Interviewer: The target is a GlcG/HbpS family heme-binding protein from Sodalis: MAFGAHHRCPPLPRLLAQRKAYTALMLRRSTCQVSEEVQRGAMALGVLNDAMLLPMPGGMPIRMQGAVVGAIGISGLPVEQDIALAESWAQRFG

The starting nanobody is: DVQLQESGGGLVQAGGSLRLSCAASGSVSSFYGMGWWRQAPGKEREFVARINSRGRILLADSVKGRFTISIDSAENTLALQMNRLKPEDTAVYYCFATLDSFYWGQGTQVTVSS

In silico complex, binder last:
């Protein structure tokens, strides 16, 4: 399992970053998209019965030739900055 | 799969202006964010500007007050208006977009001469 860069930060943001990466990896799409699907009612995470899933922006899959090979998760900043940093890391690996 | 195509780059004298455009194969209103990165010779890629689907804008400190990012829904394009250009703005500018994944284009060269 792969997740985003690990900063020296309080335990909660670190755990959230891991869960965002996990979510992007398992659901094979950005947690921006997962969050929107949940908000719109197109997905119910409770049905998946996986407590690690987190529909919170800041997670991004890493793709190689269309296949998801890993994911990045960023937490601890204002939400748009979490997203921008996840995008930054994704472009370095993509 | 999202395709992005940058245009509008070129050579301009310091103090001048350029407007970059980025055309997308999908609807620009459907992306969770779009923006611009740049890469100067011998340097790492550097964030420039980002706009999300609700119109919230994030700018790098080095371009605040000089660059404006916007979405043109009628043209289905992202734009970057670059004013008061400096030689240090010389770089390849890449458009990016976020949907199910992160996408970016091939880049357009901007060269600012002193």
């Amino acid at each position: 399992m792969a997740f985003g860069a690990h900063h020296r930060c309080p335990p909660l943001p670190r755990l959230l970053a891991q869960r965002k990466a996990y979510t992007a990896l398992m659901l094979r799409r950005s947690t921006c998209q997962v969050s929107e699907e949940v908000q719109r009612g197109a997905m119910a995470l409770g049905v998946l019965n996986d407590a690690m899933l987190l529909p919170m922006p800041g997670g991004m899959p890493i793709r190689m030739q269309g296949a998801v090979v890993g994911a990045i998760g960023i937490s601890g900043l204002p939400v748009e900055q979490d997203i921008a940093l996840a995008e930054s890391w994704a472009q370095r690996f993509g | 799969d999202v395709q992005l195509q940058e245009s509008g780059g070129g050579l301009v004298q310091a103090g001048g202006s350029l407007r970059l455009s980025c055309a997308a194969s999908g609807s620009v209103s459907s992306f969770y964010g779009m923006g611009w990165w740049r890469q100067a010779p011998g340097k790492e890629r550097e964030f420039v500007a980002r706009i999300n689907s609700r119109g919230r804008i994030l700018l790098a400190d080095s371009v605040k007050g000089r660059f404006t990012i916007s979405i043109d829904s009628a043209e289905n394009t992202l734009a970057l208006q670059m004013n008061r250009l400096k030689p240090e703005d010389t770089a390849v500018y890449y458009c990016f977009a976020t949907l199910d994944s992160f996408y970016w284009g091939q880049g357009t060269q901007v060269t600012v001469s002193s």

Designer: Every structure and binding change here is a computer prediction, not a measurement.

Interviewer: Numbering sequentially along each chain, is the nanobody variant with Tyr32→Thr and Phe102→Tyr predicted to bind worse than the starting design?

Designer: Yes, far worse, with no reliable pose. In the starting design, CDR1's Tyr32 rests against the target's Cys32, Gln33 and Glu36, while CDR3's Phe102 covers the target's Met60, Glu87, Ala90 and Gln91. Threonine may be too short, or the hydroxyl added at 102 hard to bury. The starting design remains our template, the best so far.

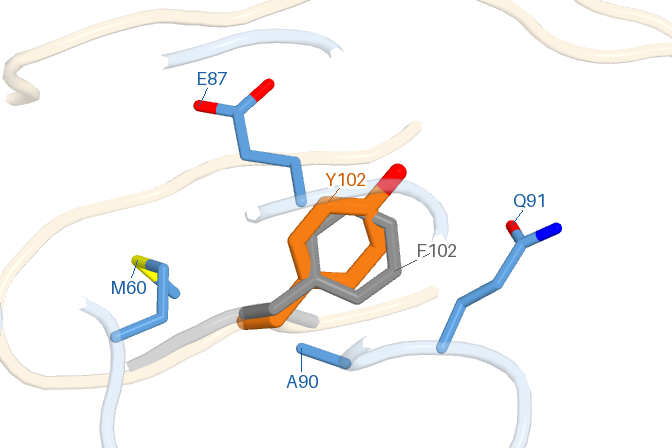
Phe102→Tyr beside the target's Met60, Glu87, Ala90 and Gln91, with the old side chain gray, the new one orange and target residues blue. In every panel, a dashed line is a polar contact in that particular model; the text follows the consensus of the predictions, so the two can differ.

Interviewer: How does Tyr32→Phe alone compare with the template?

Designer: It probably outperforms it by a wide margin, and becomes the new template. The ring keeps the same three target neighbors, and the binder's Asp100 loses a backbone hydrogen bond to Gln33, so the contacts don't explain the gain. Perhaps the site suits a ring without a polar tip.

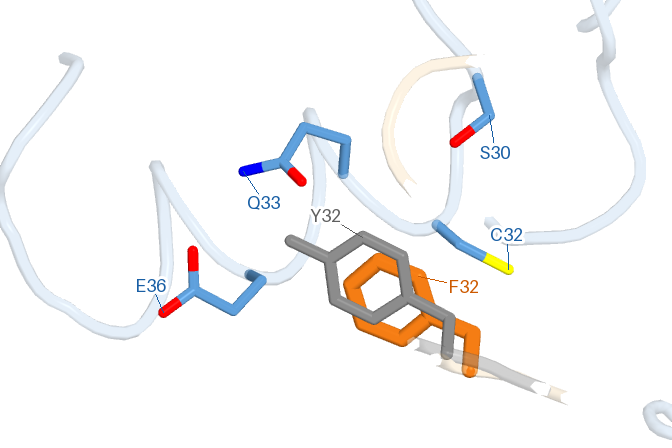
Tyr32→Phe with the target's Ser30, Cys32, Gln33 and Glu36.

Interviewer: Where would you place Arg50→Met with Asn52→Tyr: stronger binder, weaker binder or no change?

Designer: A much weaker binder, by prediction, with no dependable pose. In the template's CDR2, Arg50 forms salt bridges with the target's Glu80 and Glu87, and Asn52 hydrogen-bonds to Glu80. Methionine has no charge to offer this acidic helix, and tyrosine is much bulkier than asparagine. Either could be responsible.

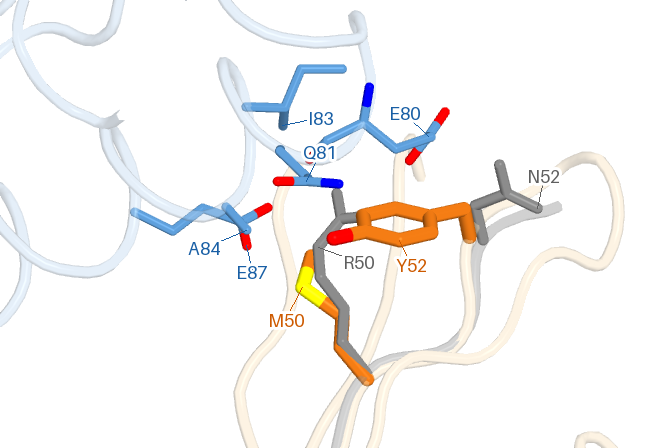
Arg50→Met and Asn52→Tyr overlaid on the template's pose, near the target's Glu80, Ile83 and Glu87.

Interviewer: Is predicted binding lower or higher after Arg50→Glu and Phe102→Asn?

Designer: Far lower, and the placement is uncertain. Glutamate would put a negative charge beside the two target glutamates that arginine bridges. Asparagine also replaces a broad nonpolar ring with a small polar group near the target's Met60 and Ala90.

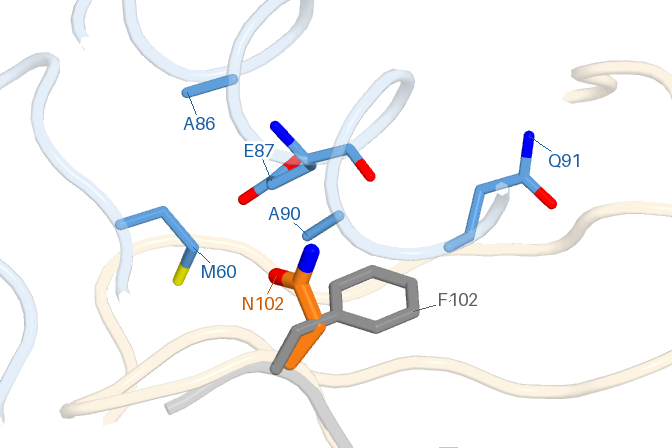
Phe102→Asn overlaid on the template's pose, near the target's Met60, Glu87, Ala90 and Gln91.

Interviewer: Is Leu99→Arg, in CDR3, expected to bind worse than the template?

Designer: Yes, worse. Both residues hydrogen-bond through their backbone to the target's Ser30, so the contacts don't account for it. The target's nearby Arg28 and Arg29 might make another positive charge unwelcome, but that is a guess.

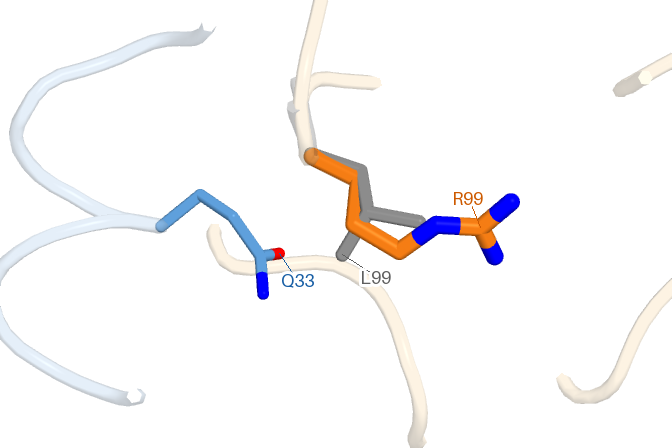
Leu99→Arg with the target's Gln33.

Interviewer: How do you rate Ser101→Leu, in the same loop?

Designer: It probably matches the template, which stays as it is. Serine hydrogen-bonds to Arg63 on a target strand, whereas leucine gives up that bond and lies against both Pro61 and Arg63. The binder's Phe102 gains a backbone hydrogen bond to Arg63, and its Trp104 reaches the target's Gly94. The gains and the loss seem to cancel.

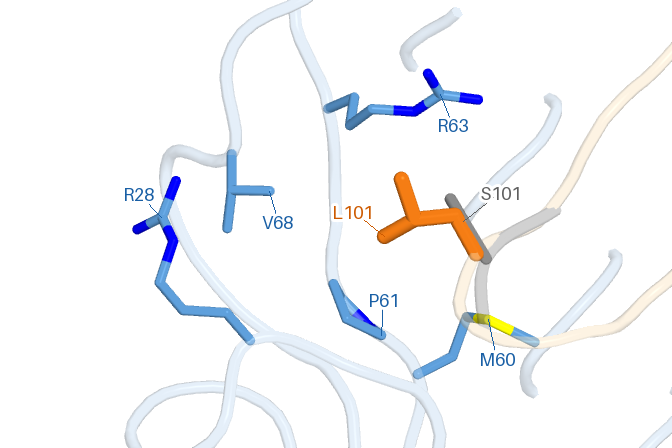
Ser101→Leu with the target's Met60, Pro61 and Arg63.

Interviewer: Stronger, weaker or unchanged for Arg50→Glu with Leu99→Phe?

Designer: Much weaker in the model, which cannot place it reliably. Phenylalanine could in principle keep the backbone bond to the target's Ser30. Reversing the charge beside Glu80 and Glu87 looks the likelier cause, though this pair doesn't isolate it.

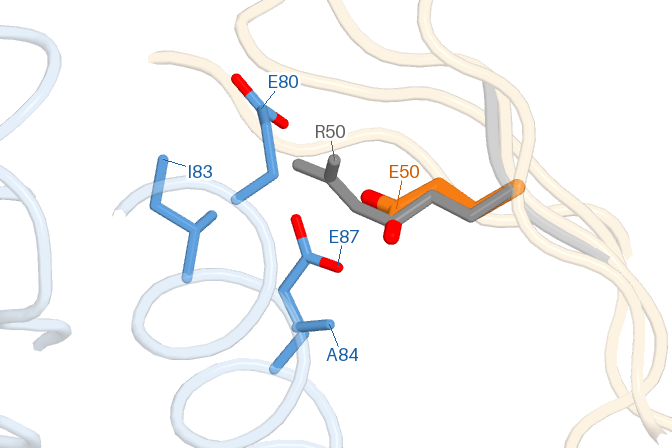
Arg50→Glu overlaid on the template's pose, near the target's Glu80, Ile83, Ala84 and Glu87.

Interviewer: Do Phe32→Ile and Asp100→Asn raise or lower the expected binding?

Designer: They lower it sharply, leaving no trustworthy pose. Isoleucine is nonpolar, but its branched shape may not replace a flat ring against the target's Cys32, Gln33 and Glu36. Asp100 bonds backbone to backbone with the target's Ser30. Asparagine could do that too, but it removes a negative charge near several target arginines.

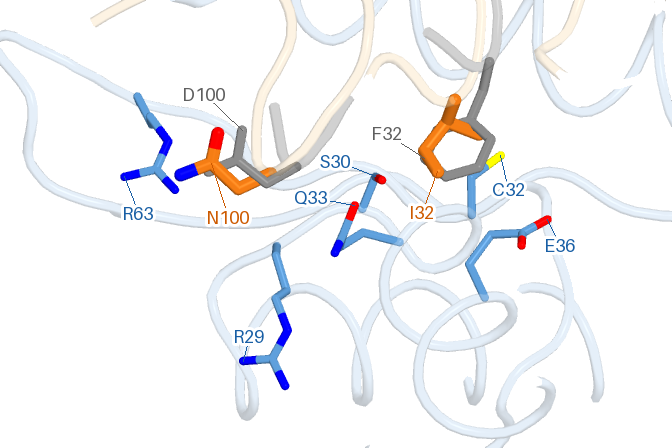
Asp100→Asn and Phe32→Ile with the target's Arg29, Ser30, Cys32, Gln33, Glu36 and Arg63.

Interviewer: Is the variant with Arg50→Asp and Asp100→Ser a worse binder in the predictions?

Designer: Yes, much worse, and its pose is unresolved. Aspartate is short and has the same charge as the target's Glu80 and Glu87, so it cannot replace arginine's salt bridges. That could mask whatever serine does to the backbone pairing with Ser30.

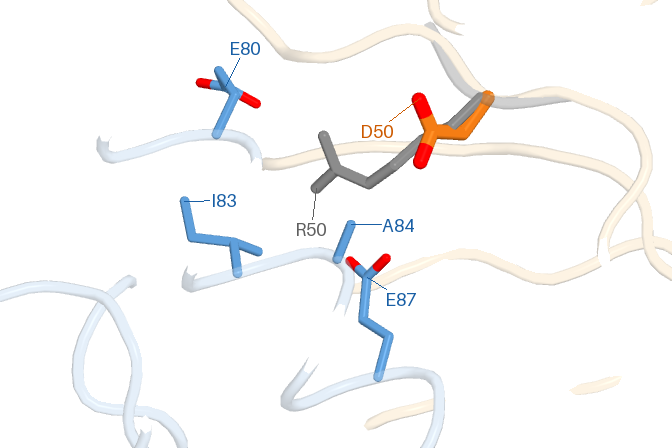
Arg50→Asp overlaid on the template's pose, near the target's Glu80, Ile83, Ala84 and Glu87.

Interviewer: How do Asp100→Thr and Phe102→Asn measure up to the template?

Designer: They probably fall far short, and no convincing pose emerges. Threonine's branching might disturb the loop where it meets the target's Ser30, while asparagine offers little nonpolar surface to Met60 and Ala90. Their separate effects are unknown.

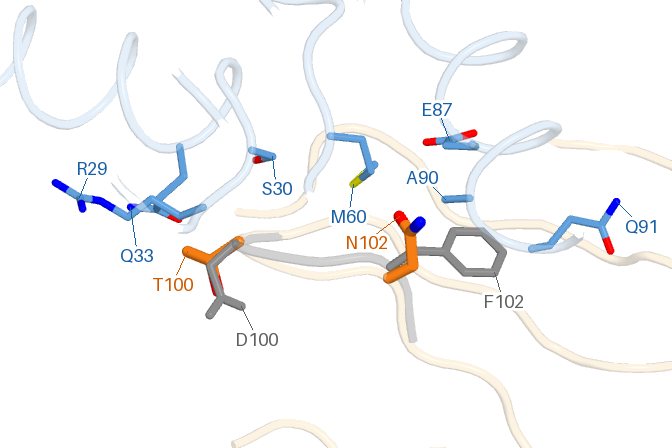
Phe102→Asn and Asp100→Thr overlaid on the template's pose, near the target's Ser30, Met60, Glu87, Ala90 and Gln91.

Interviewer: Which bin for Phe32→Asn with Arg56→Lys: stronger, weaker or no change?

Designer: Predicted to be much weaker, with no settled pose. CDR2's Arg56 only grazes the target's Glu80, and lysine keeps its charge. I therefore suspect the loss of the ring against Cys32, Gln33 and Glu36, although both mutations could contribute.

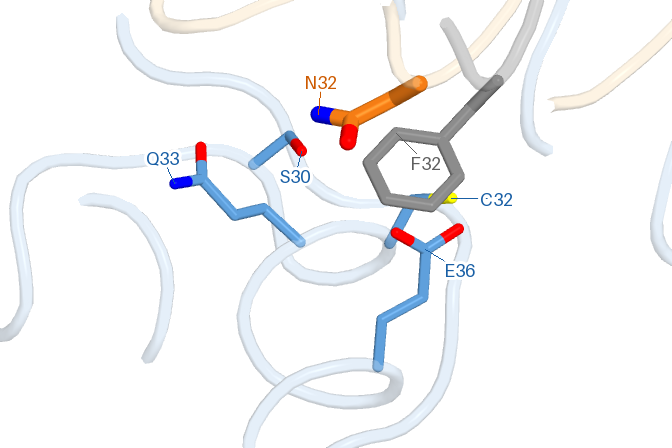
Phe32→Asn with the target's Ser30, Cys32, Gln33 and Glu36.

Interviewer: Is computed binding lower or higher with Leu58→Ile and Phe102→Leu?

Designer: Higher, and both mutations enter the template. At 58, in CDR2, either side chain just brushes the target's Glu80 and Ala84. Leu102 retains the contacts with Glu87, Ala90 and Gln91 but loses Met60. A smaller nonpolar group may fit this helix more comfortably, but the contacts show no clear gain, and neither mutation can take the credit alone.

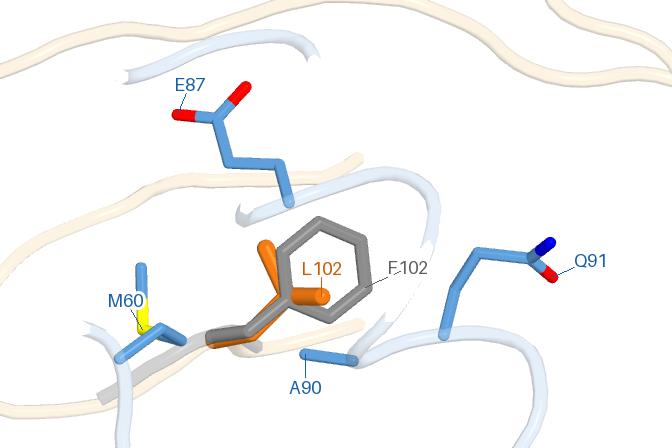
Phe102→Leu with the target's Met60, Glu87, Ala90 and Gln91.

Interviewer: Is Ser53→Arg with Ser101→Leu predicted to be worse than this template?

Designer: No, it is better, and both are carried forward. CDR2's Ser53 has no stable target contact, whereas arginine forms a salt bridge with Glu36. Leu101 again trades a hydrogen bond for packing against Pro61 and Arg63. The binder's Leu102 now reaches Met60, its Trp37 exchanges Ser88 for Glu87, and its Phe96 also meets Glu87. Its Asp100 loses a salt bridge with Arg63 and contact with Gln33. Since Ser101→Leu alone is about neutral, Arg53 plausibly drives the gain, though that comparison involves an earlier template.

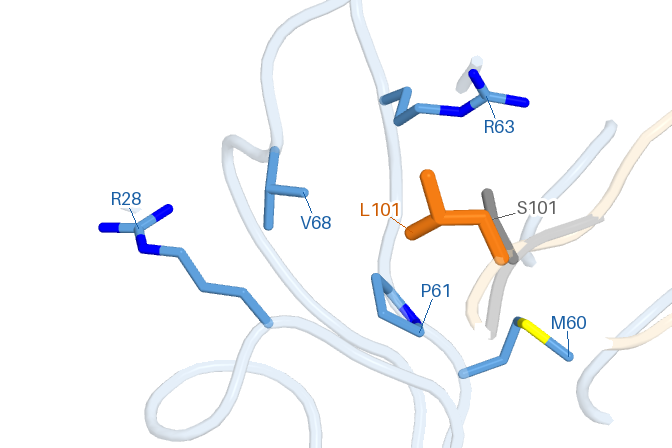
Ser101→Leu with the target's Arg28, Met60, Pro61, Arg63 and Val68.

Interviewer: What is your assessment of Arg50→Phe?

Designer: It probably underperforms the template badly, and has no credible pose. This single mutation shows that position 50 matters in its own right. A ring might cover the target's Ala84, as arginine does here, but cannot form salt bridges with Glu80 and Glu87.

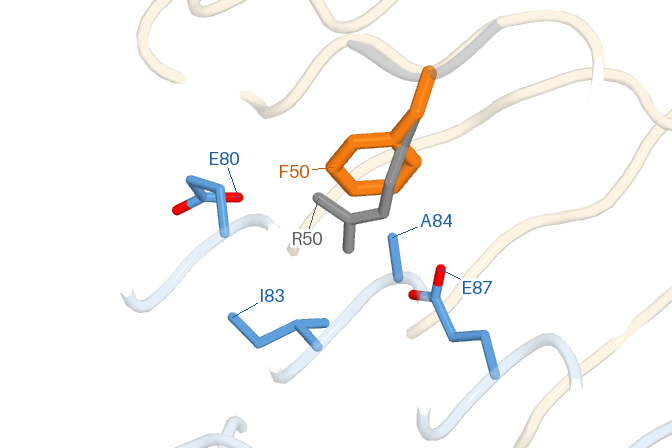
Arg50→Phe overlaid on the template's pose, near the target's Glu80, Ile83, Ala84 and Glu87.

Interviewer: Would you class Arg50→Lys with Leu99→Gln as stronger, weaker or unchanged?

Designer: Far weaker, as modelled, with the placement again in doubt. Lysine keeps the positive charge, but may not span both target glutamates as arginine's longer, forked side chain does. Glutamine could also hurt at 99, where the backbone meets the target's Ser30 and replacing leucine with arginine is already unfavorable.

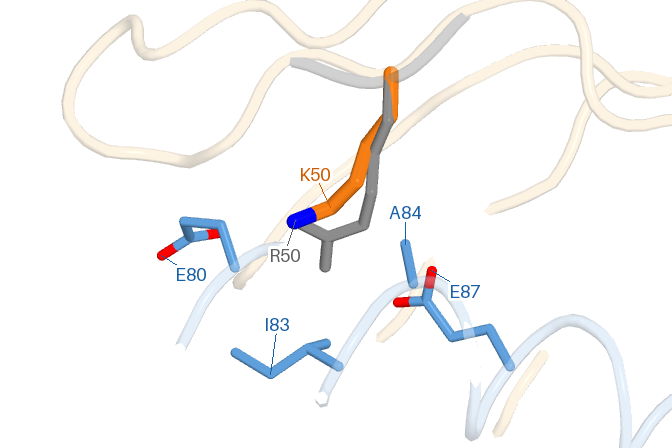
Arg50→Lys overlaid on the template's pose, near the target's Glu80, Ile83, Ala84 and Glu87.

Interviewer: Does predicted binding fall or rise after Ile58→Asn and Leu101→Asp?

Designer: It falls. In this template Ile58 sits against the target's Glu80 and Gln81, while asparagine makes no lasting contact. Asp101 gains a salt bridge with Arg63 but gives up Pro61. Elsewhere, the binder's Glu44 loses its salt bridge with Arg92, Arg50 leaves Ala84, Trp37 returns from Glu87 to Ser88, and Asp100 regains Gln33. The new charge pair apparently doesn't repay the combined losses.

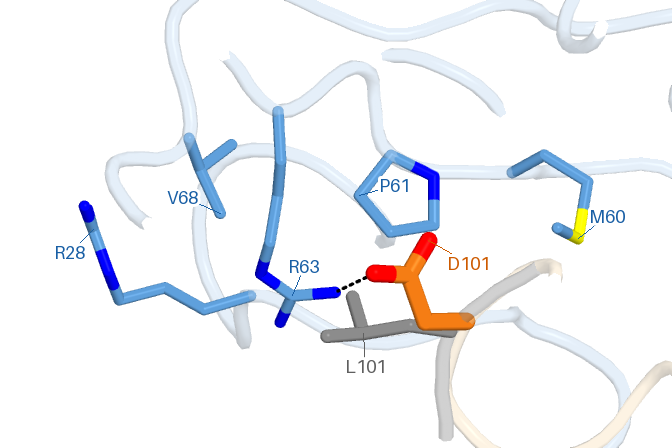
Leu101→Asp with the target's Met60, Pro61 and Arg63.

Interviewer: Which design is best overall?

Designer: The one with Tyr32→Phe, Ser53→Arg, Leu58→Ile, Ser101→Leu and Phe102→Leu. It is predicted to bind far better than the start, with a confidently modelled interface.

Its sequence is: DVQLQESGGGLVQAGGSLRLSCAASGSVSSFFGMGWWRQAPGKEREFVARINRRGRIILADSVKGRFTISIDSAENTLALQMNRLKPEDTAVYYCFATLDLLYWGQGTQVTVSS

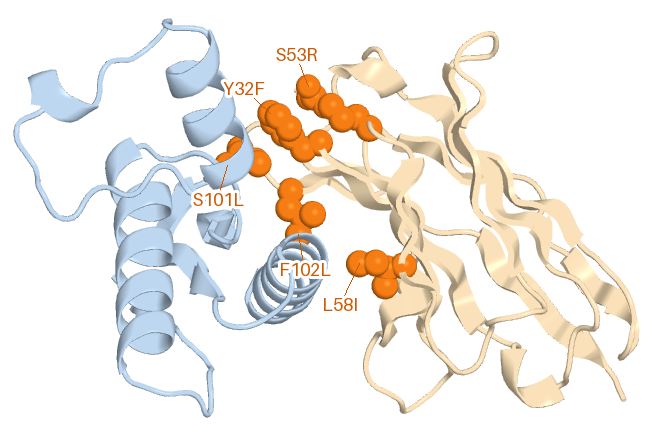
The final complex, with the target pale blue, the binder pale orange and side chains that differ from the start as orange spheres.

Interviewer: What does this target want from a binder?

Designer: The predictions favor arginine at binder position 50, bridging the target's Glu80 and Glu87, with Asn52 bonding to Glu80. They favor phenylalanine at 32 against the target's Cys32, Gln33 and Glu36, and probably arginine at 53 to pair with Glu36.

Nonpolar side chains suit the binder's other packing sites: isoleucine at 58 by Glu80 and Gln81, and leucine at 102 among Met60, Glu87, Ala90 and Gln91. Position 101, facing Pro61 and Arg63, accepts serine or leucine. Leu99 and Asp100 are best kept, with their backbones bonded to the target's Ser30.

The clearest things to avoid are replacing Arg50 and putting arginine at 99. The predictions also disfavor losing the ring at 32, polar groups at 102, and asparagine at 58 with aspartate at 101, though those warnings rest on paired mutations.